Client: The target is the Ricin B lectin domain-containing protein from Mycena pura.

Target sequence: MKLISAIATLTVTAVIQGAMAACSVPMDTGTVVIRDFQSNAFDLAYASSVDLTPVQTLNHKPGGGAQAWTIVADSKTGLYSIQNTGSGTYLSYTGAVTGMIPTCAQLCGHSAPFLWNITASGISNGCNIIEPSTGLVATSYKIINSATIGSTTPVTLQNFDGKVTQQIFTLANF

Starting minibinder: MIAEEFKKVEDDPEALAKFMEEYLKKAEGISDPEEKELLKLYKQILEIFKDNPDLIKPYRDTMENILIQIFDK

This is the structural model for those sequences.
């Protein structure tokens, strides 16, 4: 009749003490890295401030400003702007920048703010990043080719259709 | 093969754009629905930038990767 509460405290404490709350947007005092299911980070190509510059996933590089984002809540809507710290431009997508609104759109940088719906995925501690007017969801892609291709993948907007792994992103302190 | 051909044109923005357009069209016939949406997107990007080919350069790596995945599957 040992009170082996150590077993319960060990397992529960280890799981709960992870640095990430389940899709909690970090305090606005910090910079985040946005990682896909492969642990690749959202990367604004070359940290360029040029509109339509692609956002891609790339191996996380500590100290790289192209992968550092500031997420700020808009108190009126409950939506979020996602600003790249390297460029000062905002996460957007090609349809919003050009006025062409396809169902599959490349995430890109834009000088004008865009507001995203960031919600808990309901699976693990990950988030969905949702275009609020269409309901389309940010989606990354698996690299299945040889090592000679590199790790860069596009990020696009897709219908939510059960690709939970590819549409789940983690927000962590940069 | 595709990576080798990309290397031949990587320093010439107009040639790169034409190369991308040609391969995106070829890939369409063998791509699945998800890949077709990406190909449609990249065709739109090439059209947006047709008068400014230098703006296509940042898209090269992601376009190349998707083309290799489509042709090598």
């Amino acid at each position: 009749m040992k009170l082996i509460s150590a077993i319960a405290t060990l397992t529960v404490t280890a799981v709960i003490q992870g640095a990430m709350a389940a899709c909690s947007v970090p305090m606005d005092t910090g910079t985040v890295v946005i990682r896909d299911f492969q642990s690749n980070a959202f990367d604004l190509a070359y940290a360029s401030s040029v509109d339509l510059t692609p956002v891609q996933t790339l191996n996380h590089k500590p100290g790289g400003g192209a992968q550092a984002w500031t997420i700020v809540a808009d108190s009126k809507t409950g939506l979020y702007s996602i600003q790249n710290t390297g460029s000062g431009t905002y996460l957007s997508y090609t349809g919003a920048v050009t006025g062409m609104i396809p169902t599959c759109a490349q995430l890109c940088g834009h000088s004008a703010p865009f507001l995203w719906n960031i919600t808990a995925s309901g699976i693990s501690n990950g988030c969905n990043i949702i275009e609020p007017s269409t309901g389309l969801v940010a989606t990354s892609y698996k690299i299945i080719n040889s090592a000679t291709i590199g790790s860069t993948t596009p990020v696009t907007l897709q219908n939510f259709d059960g690709k939970v792994t590819q549409q789940i992103f983690t927000l962590a302190n940069f | 093969m595709i990576a080798e051909e990309f290397k031949k044109v990587e320093d010439d923005p107009e040639a790169l754009a034409k190369f991308m357009e040609e391969y995106l069209k070829k890939a369409e016939g063998i791509s699945d629905p998800e890949e077709k949406e990406l190909l449609k997107l990249y065709k739109q990007i090439l059209e947006i930038f047709k008068d400014n080919p230098d703006l296509i350069k940042p898209y090269r790596d992601t376009m190349e990767n998707i083309l290799i995945q489509i042709f090598d599957k």

All structures and binding effects discussed here are model predictions, not experimental findings.

Were the binder to carry E37→K, Y59→W and D61→R, how would it fare against the starting design?

Consultant: Likely better. In the binder's fourth helix, W59 keeps tyrosine's hydrogen bond to the target's L52 backbone and its packing on P54 and Q106, while the larger ring also reaches T94. K37 and R61 only graze the target. Binder R60, T62 and Q69 gain hydrogen bonds to target Y46, Q56 and the K142 backbone, respectively. No mutation can take sole credit, and all three carry forward.

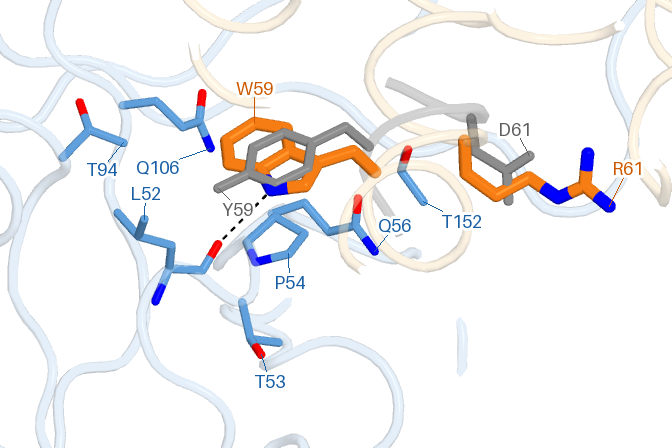
Y59→W and D61→R near target L52, P54, T94 and T152, with old side chains gray, new ones orange and target residues blue. Each close-up shows one of several predicted models, with close polar atoms joined by dashes; the text follows the consensus of the predictions, so the two can differ.

Client: Is this binder improved by L38→K and K40→E?

Consultant: It appears not; predicted binding worsens sharply, with no reliable placement on the target. In the binder's third helix, L38 lay against target Y141 and K40 brushed T103. Charging a hydrophobic contact or reversing the nearby charge could be responsible.

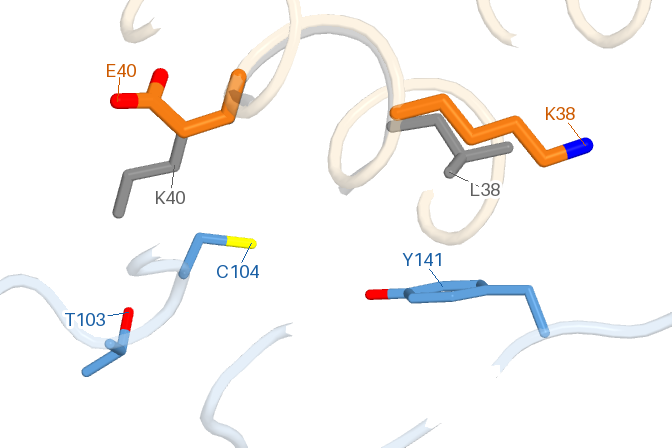
L38→K and K40→E with target T103, C104 and Y141.

Client: Does binding get worse or better with K40→M, P58→W and R61→Q?

Consultant: Much worse, most likely, and no convincing binding arrangement emerges. Binder K40 and R61 made only glancing contacts, whereas P58 rested on target Y46 and P54. Tryptophan may fit poorly there, but the mutations cannot be separated.

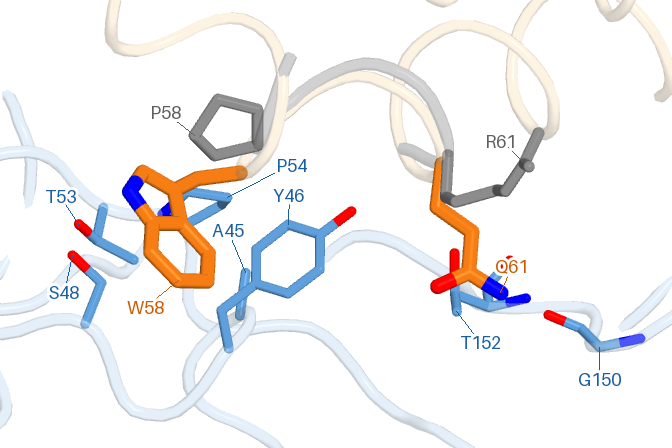
P58→W and R61→Q, overlaid on the earlier design's pose, near target Y46, P54 and T152.

Client: Would R60→K and Q69→S compromise the binder's hold?

Consultant: Yes, likely severely. Binder K60 keeps the positive charge but loses arginine's hydrogen bond to target Y46. S69 still touches target I144 but no longer bonds to the K142 backbone. Both replacements are shorter, so reach may matter.

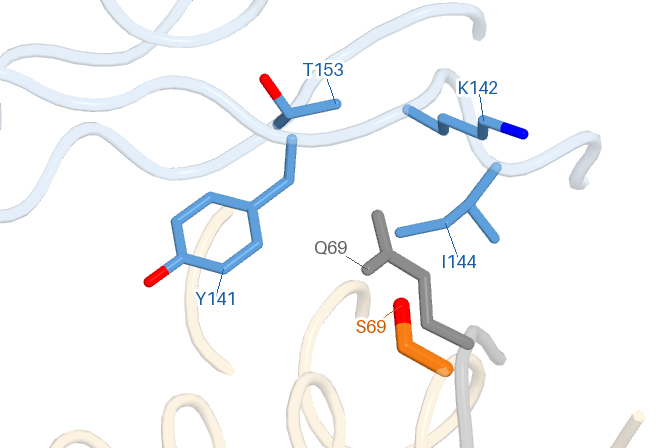
Q69→S beside target K142 and I144.

Client: What's the effect of L55→W, P58→R and T62→V on binding?

Consultant: Strongly negative, by prediction. Binder W55 still meets target L52, but R58 leaves Y46 and P54 for V50. V62 lacks the hydroxyl that bonded to target Q56 and shifts from P154 to P54. Binder R60 also loses its bond to Y46. The fourth helix seems less well seated, though the cause is unclear.

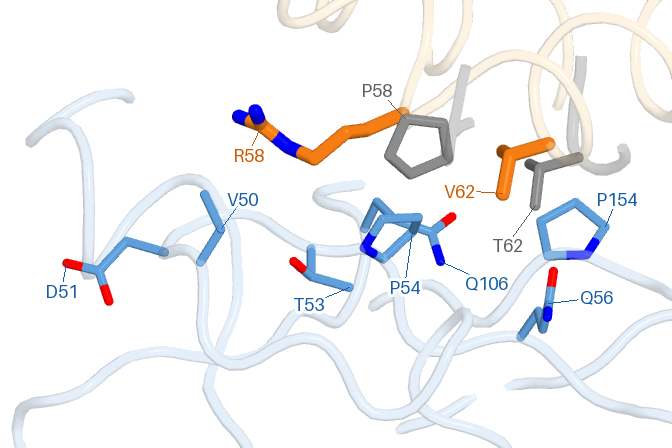
P58→R and T62→V near target V50, P54, Q56 and P154.

Client: If R61→H and T62→G were adopted, would they be worth keeping?

Consultant: No, expected binding declines steeply. Binder H61 only skims target T152. G62 gains a backbone hydrogen bond to T152 but gives up threonine's bond to Q56 and packing on P154. Glycine also tends to destabilize helices, which may outweigh new contacts such as binder Q44 bonding to target Q106.

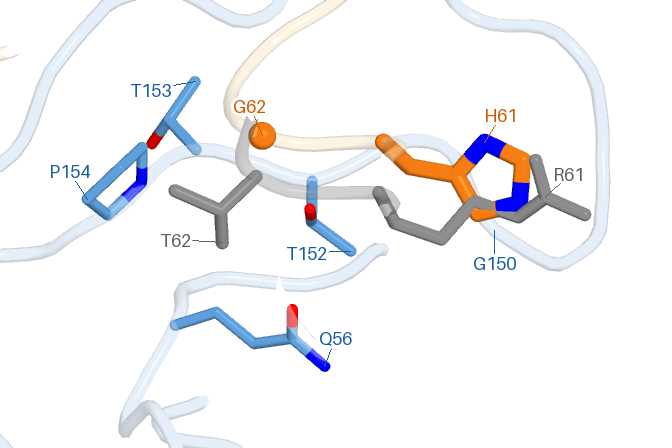
R61→H and T62→G near target Q56, T152 and P154.

Client: How would P58→F and R60→M fare against the best design so far?

Consultant: Likely far worse. Binder F58 lies against target A45, Y46 and Q56 but leaves P54, and M60 has no lasting contact in place of arginine's bond to Y46. The binder shifts, pulling its L38 off target Y141 and its L55 off L52. The new packing apparently cannot replace the old.

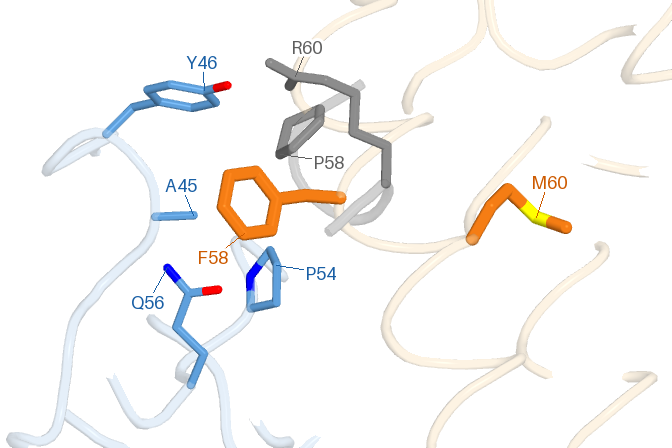
P58→F and R60→M near target A45, Y46, P54 and Q56.

Client: Is the binder improved by K40→L and L55→H?

Consultant: It appears not; modelled binding falls a long way. Binder L40 gains packing on target C104, but the more polar H55 loses leucine's contact with L52, plausibly a useful hydrophobic pairing. Binder P58 also leaves target Y46, and Q69 loses its bond to K142.

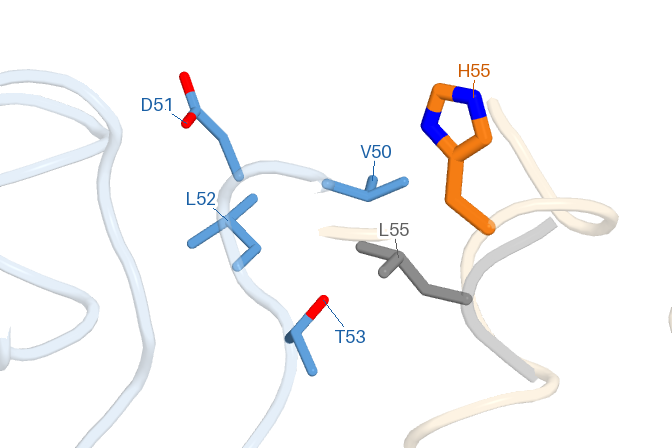
L55→H beside target V50, D51 and L52.

Client: Does binding get worse or better with P58→N, R61→S and K73→Y?

Consultant: Far worse, most likely. Binder N58 hydrogen-bonds to target S48 and T53, S61 bonds to T152, and the terminal Y73 settles against I144. However, proline's packing on target Y46 and P54 disappears, as does binder R60's bond. New polar contacts must compete with water, so they may not repay the lost packing.

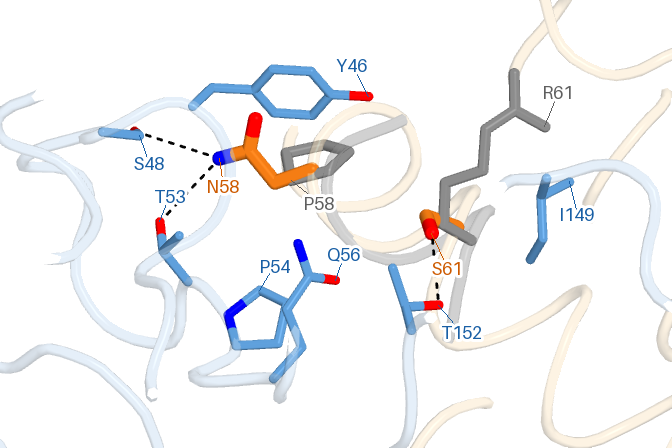
P58→N and R61→S near target S48, T53 and T152.

Client: Would L41→F, L55→Q and P58→W compromise the hold?

Consultant: Yes, probably badly, as this candidate has no dependable predicted pose. Binder L41 sat against target Q106, P154 and T156, L55 against L52, and P58 against Y46 and P54. Crowding by the new rings or the polarity of glutamine could upset that fit.

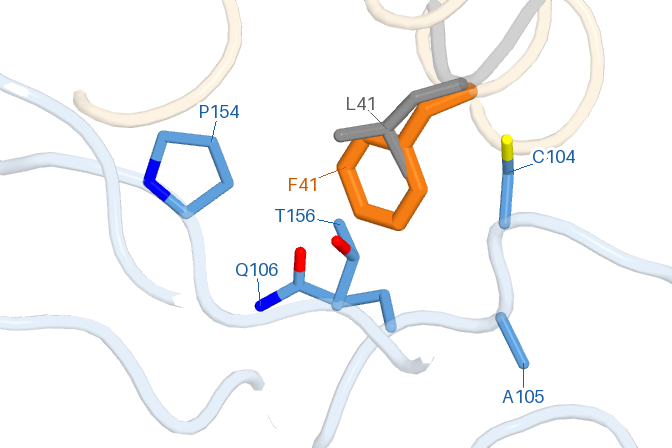
L41→F, overlaid on the earlier design's pose, near target Q106, P154 and T156.

Client: What's the effect of W59→M and R60→A?

Consultant: Very negative in the prediction, which leaves the binder's position uncertain. Methionine lacks both the broad ring that covered target P54, T94 and Q106 and the donor for the L52 backbone bond. Alanine cannot bond to target Y46 as arginine did. Either loss may contribute.

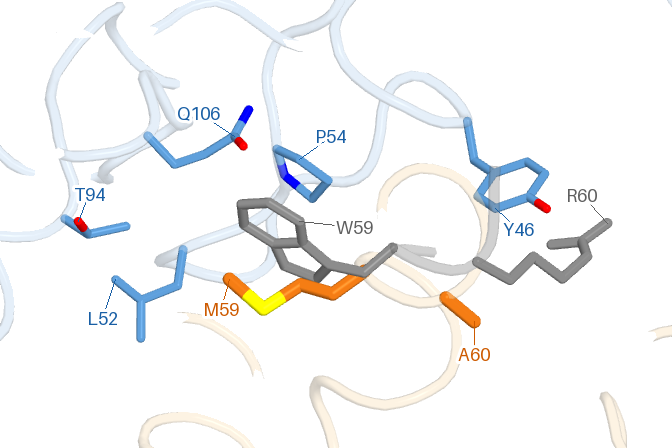
W59→M and R60→A near target Y46, L52, P54 and Q106.

Client: Would L38→I and D72→T be worth keeping?

Consultant: No, predicted binding drops heavily. Binder I38 still meets target Y141, T72 brushes N145 where aspartate had no stable contact, and P58 slips off target P54. These modest changes do not explain so large a decline.

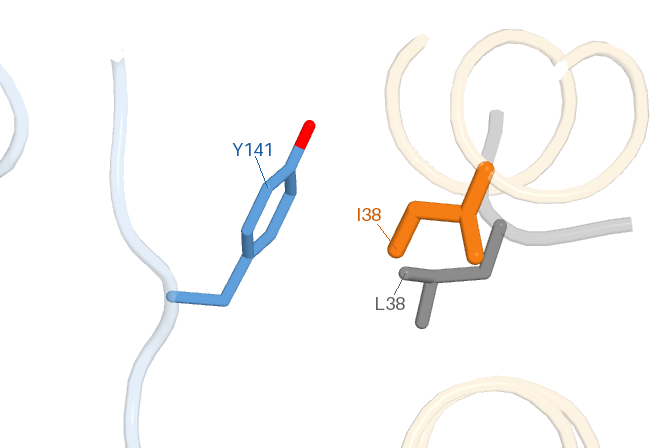
L38→I beside target Y141.

Client: How would the binder fare with T62→V and N65→F?

Consultant: Likely better than the best design so far. In the binder's fourth helix, F65 trades asparagine's bond to the target's T152 backbone for packing across Y141, I144, I149, T153 and P154. V62 stays on P154 without threonine's bond to Q56. Binder E64 gains a bond to target T148, while Q69 loses its bond to K142. Covering this largely hydrophobic patch plausibly pays for the lost bonds, though neither mutation is isolated. Both carry forward.

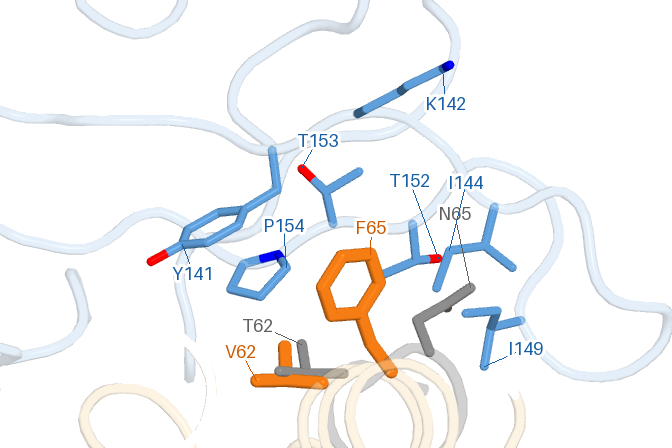
T62→V and N65→F near target Y141, I144, I149 and P154.

Client: Is the binder improved by M20→F and L41→V?

Consultant: It appears so in the prediction. Binder V41 keeps leucine's packing on target Q106, adds a backbone hydrogen bond to it and touches T156. Binder K37 now packs on target Q158 and K40 on C104, while Q44 bonds to the T103 backbone, although the contacts with T148 and I149 from binder K7, E64 and R61 go. The smaller valine may let the third helix sit closer. Position 20, in the second helix, makes no lasting target contact either way, but could act through the fold. Both mutations carry forward.

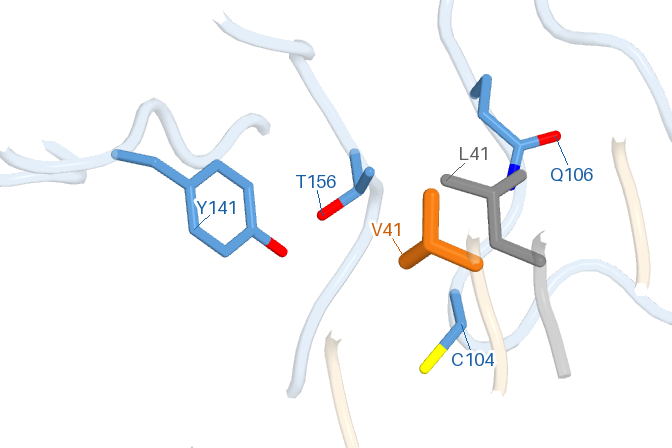
L41→V near target C104, Q106 and T156.

Client: Does binding get worse or better with K37→Y and L55→F?

Consultant: Worse, most likely. Binder Y37 keeps lysine's contact with target Q158, adds C104 and T156, and bonds to the L157 backbone, but leaves Y141. F55 touches target V50 as well as L52. Binder Q69's bond to K142, present again in the best design so far, is lost. The added contacts do not explain the decline.

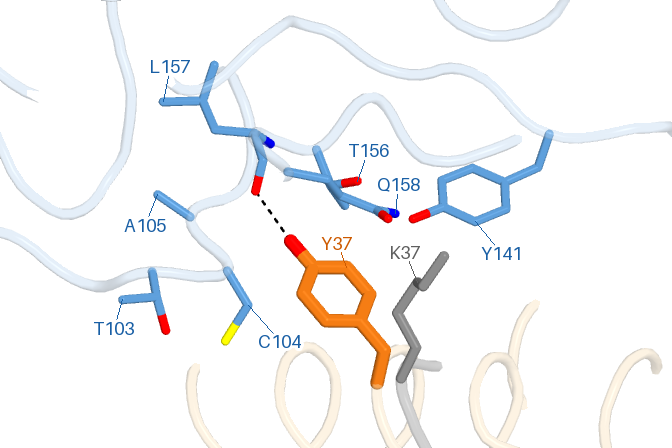
K37→Y near target Y141, T156, L157 and Q158.

Client: Would M1→S and P58→Y compromise the hold?

Consultant: Unlikely; it probably stays about the same. Binder position 1 has no lasting target contact before or after. Y58 preserves proline's packing on target Y46 and P54 and adds S48, while binder R60 loses its bond to Y46. So a large ring can apparently fit here, and that bond is not indispensable. Neither mutation is kept.

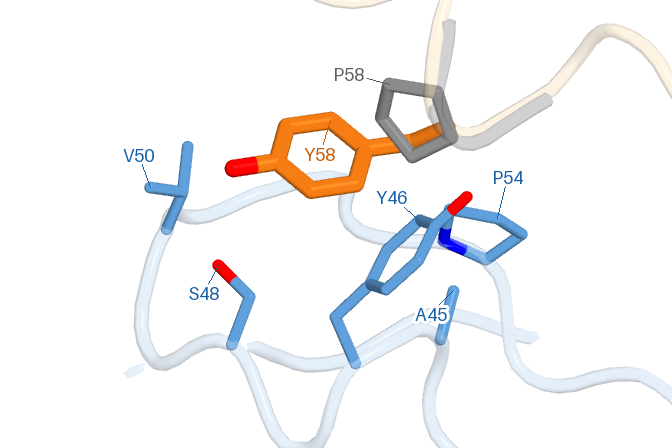
P58→Y near target Y46, S48 and P54.

Client: What's the effect of D54→E and P58→Y?

Consultant: Negative, as modelled. Binder Y58 again meets target Y46, S48 and P54, and R60 again loses its bond. Neither aspartate nor glutamate at binder position 54 engages the target steadily. This candidate differs from the previous one only at positions 1 and 54, so the contacts leave the gap unexplained.

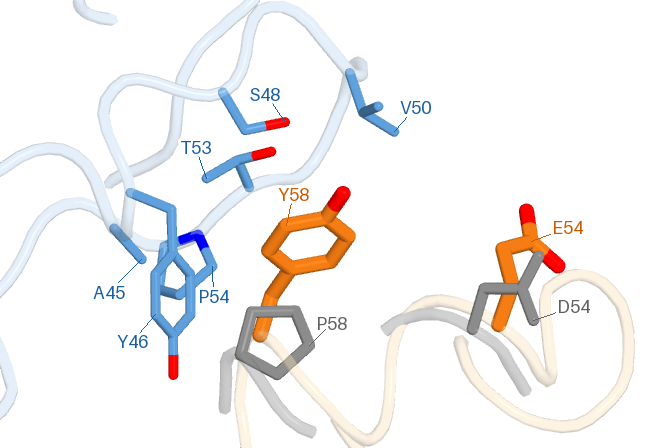
D54→E and P58→Y near target Y46, S48 and P54.

Client: Would Q44→F and V62→A be worth keeping?

Consultant: No, expected binding declines. Binder F44 keeps the contact with target M100 and spreads onto T94, T98 and P102, but loses glutamine's bond to the T103 backbone. A62 only grazes target Q56 and P154, where valine packed on P154, and binder Q69 loses its bond to K142. The added aromatic surface seems not to offset these losses.

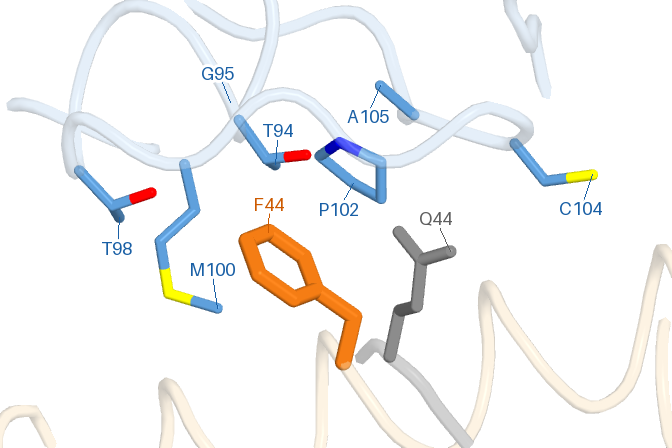
Q44→F near target T94, T98, M100 and P102.

Client: Which design is best overall?

Consultant: The one carrying M20→F, E37→K, L41→V, Y59→W, D61→R, T62→V and N65→F. It is predicted to bind far better than the start, with a confidently modelled interface.

Final sequence: MIAEEFKKVEDDPEALAKFFEEYLKKAEGISDPEEKKLLKVYKQILEIFKDNPDLIKPWRRVMEFILIQIFDK

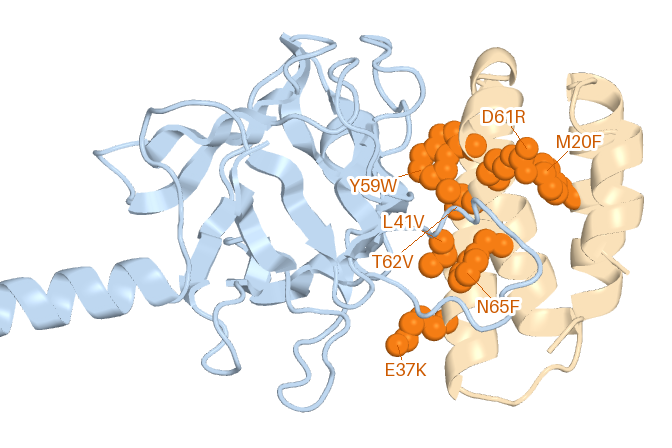
The final complex, with the target pale blue, the binder pale orange and side chains that differ from the start as orange spheres.

Client: What does this target want from a binder?

Consultant: The predictions favor close packing by the binder's third and fourth helices, supported by hydrogen bonds to the target backbone. In the fourth, they favor an aromatic hydrogen-bond donor at 59 for target L52, P54 and Q106, phenylalanine at 65 over Y141 and P154, and valine at 62 beside it. Leucine suits 55, against target L52, and proline suits 58, against Y46 and P54, with tyrosine sometimes tolerated. Long polar side chains, R60 and Q69, reach target Y46 and K142, though neither bond seems essential.

In the third helix, they favor K37 and L38 against target Y141, K40 by C104, a compact valine at 41 against Q106 and T156, and glutamine at 44 for the T103 backbone.

They disfavor candidates that put polar or charged residues at 38, 55 or 58, tryptophan at 58, methionine at 59, or glycine or alanine at 62. These mutations all came with others, so the individual preferences remain inferences. Extra contacts often accompany weaker predicted binding, so new ones are most promising when the existing packing survives.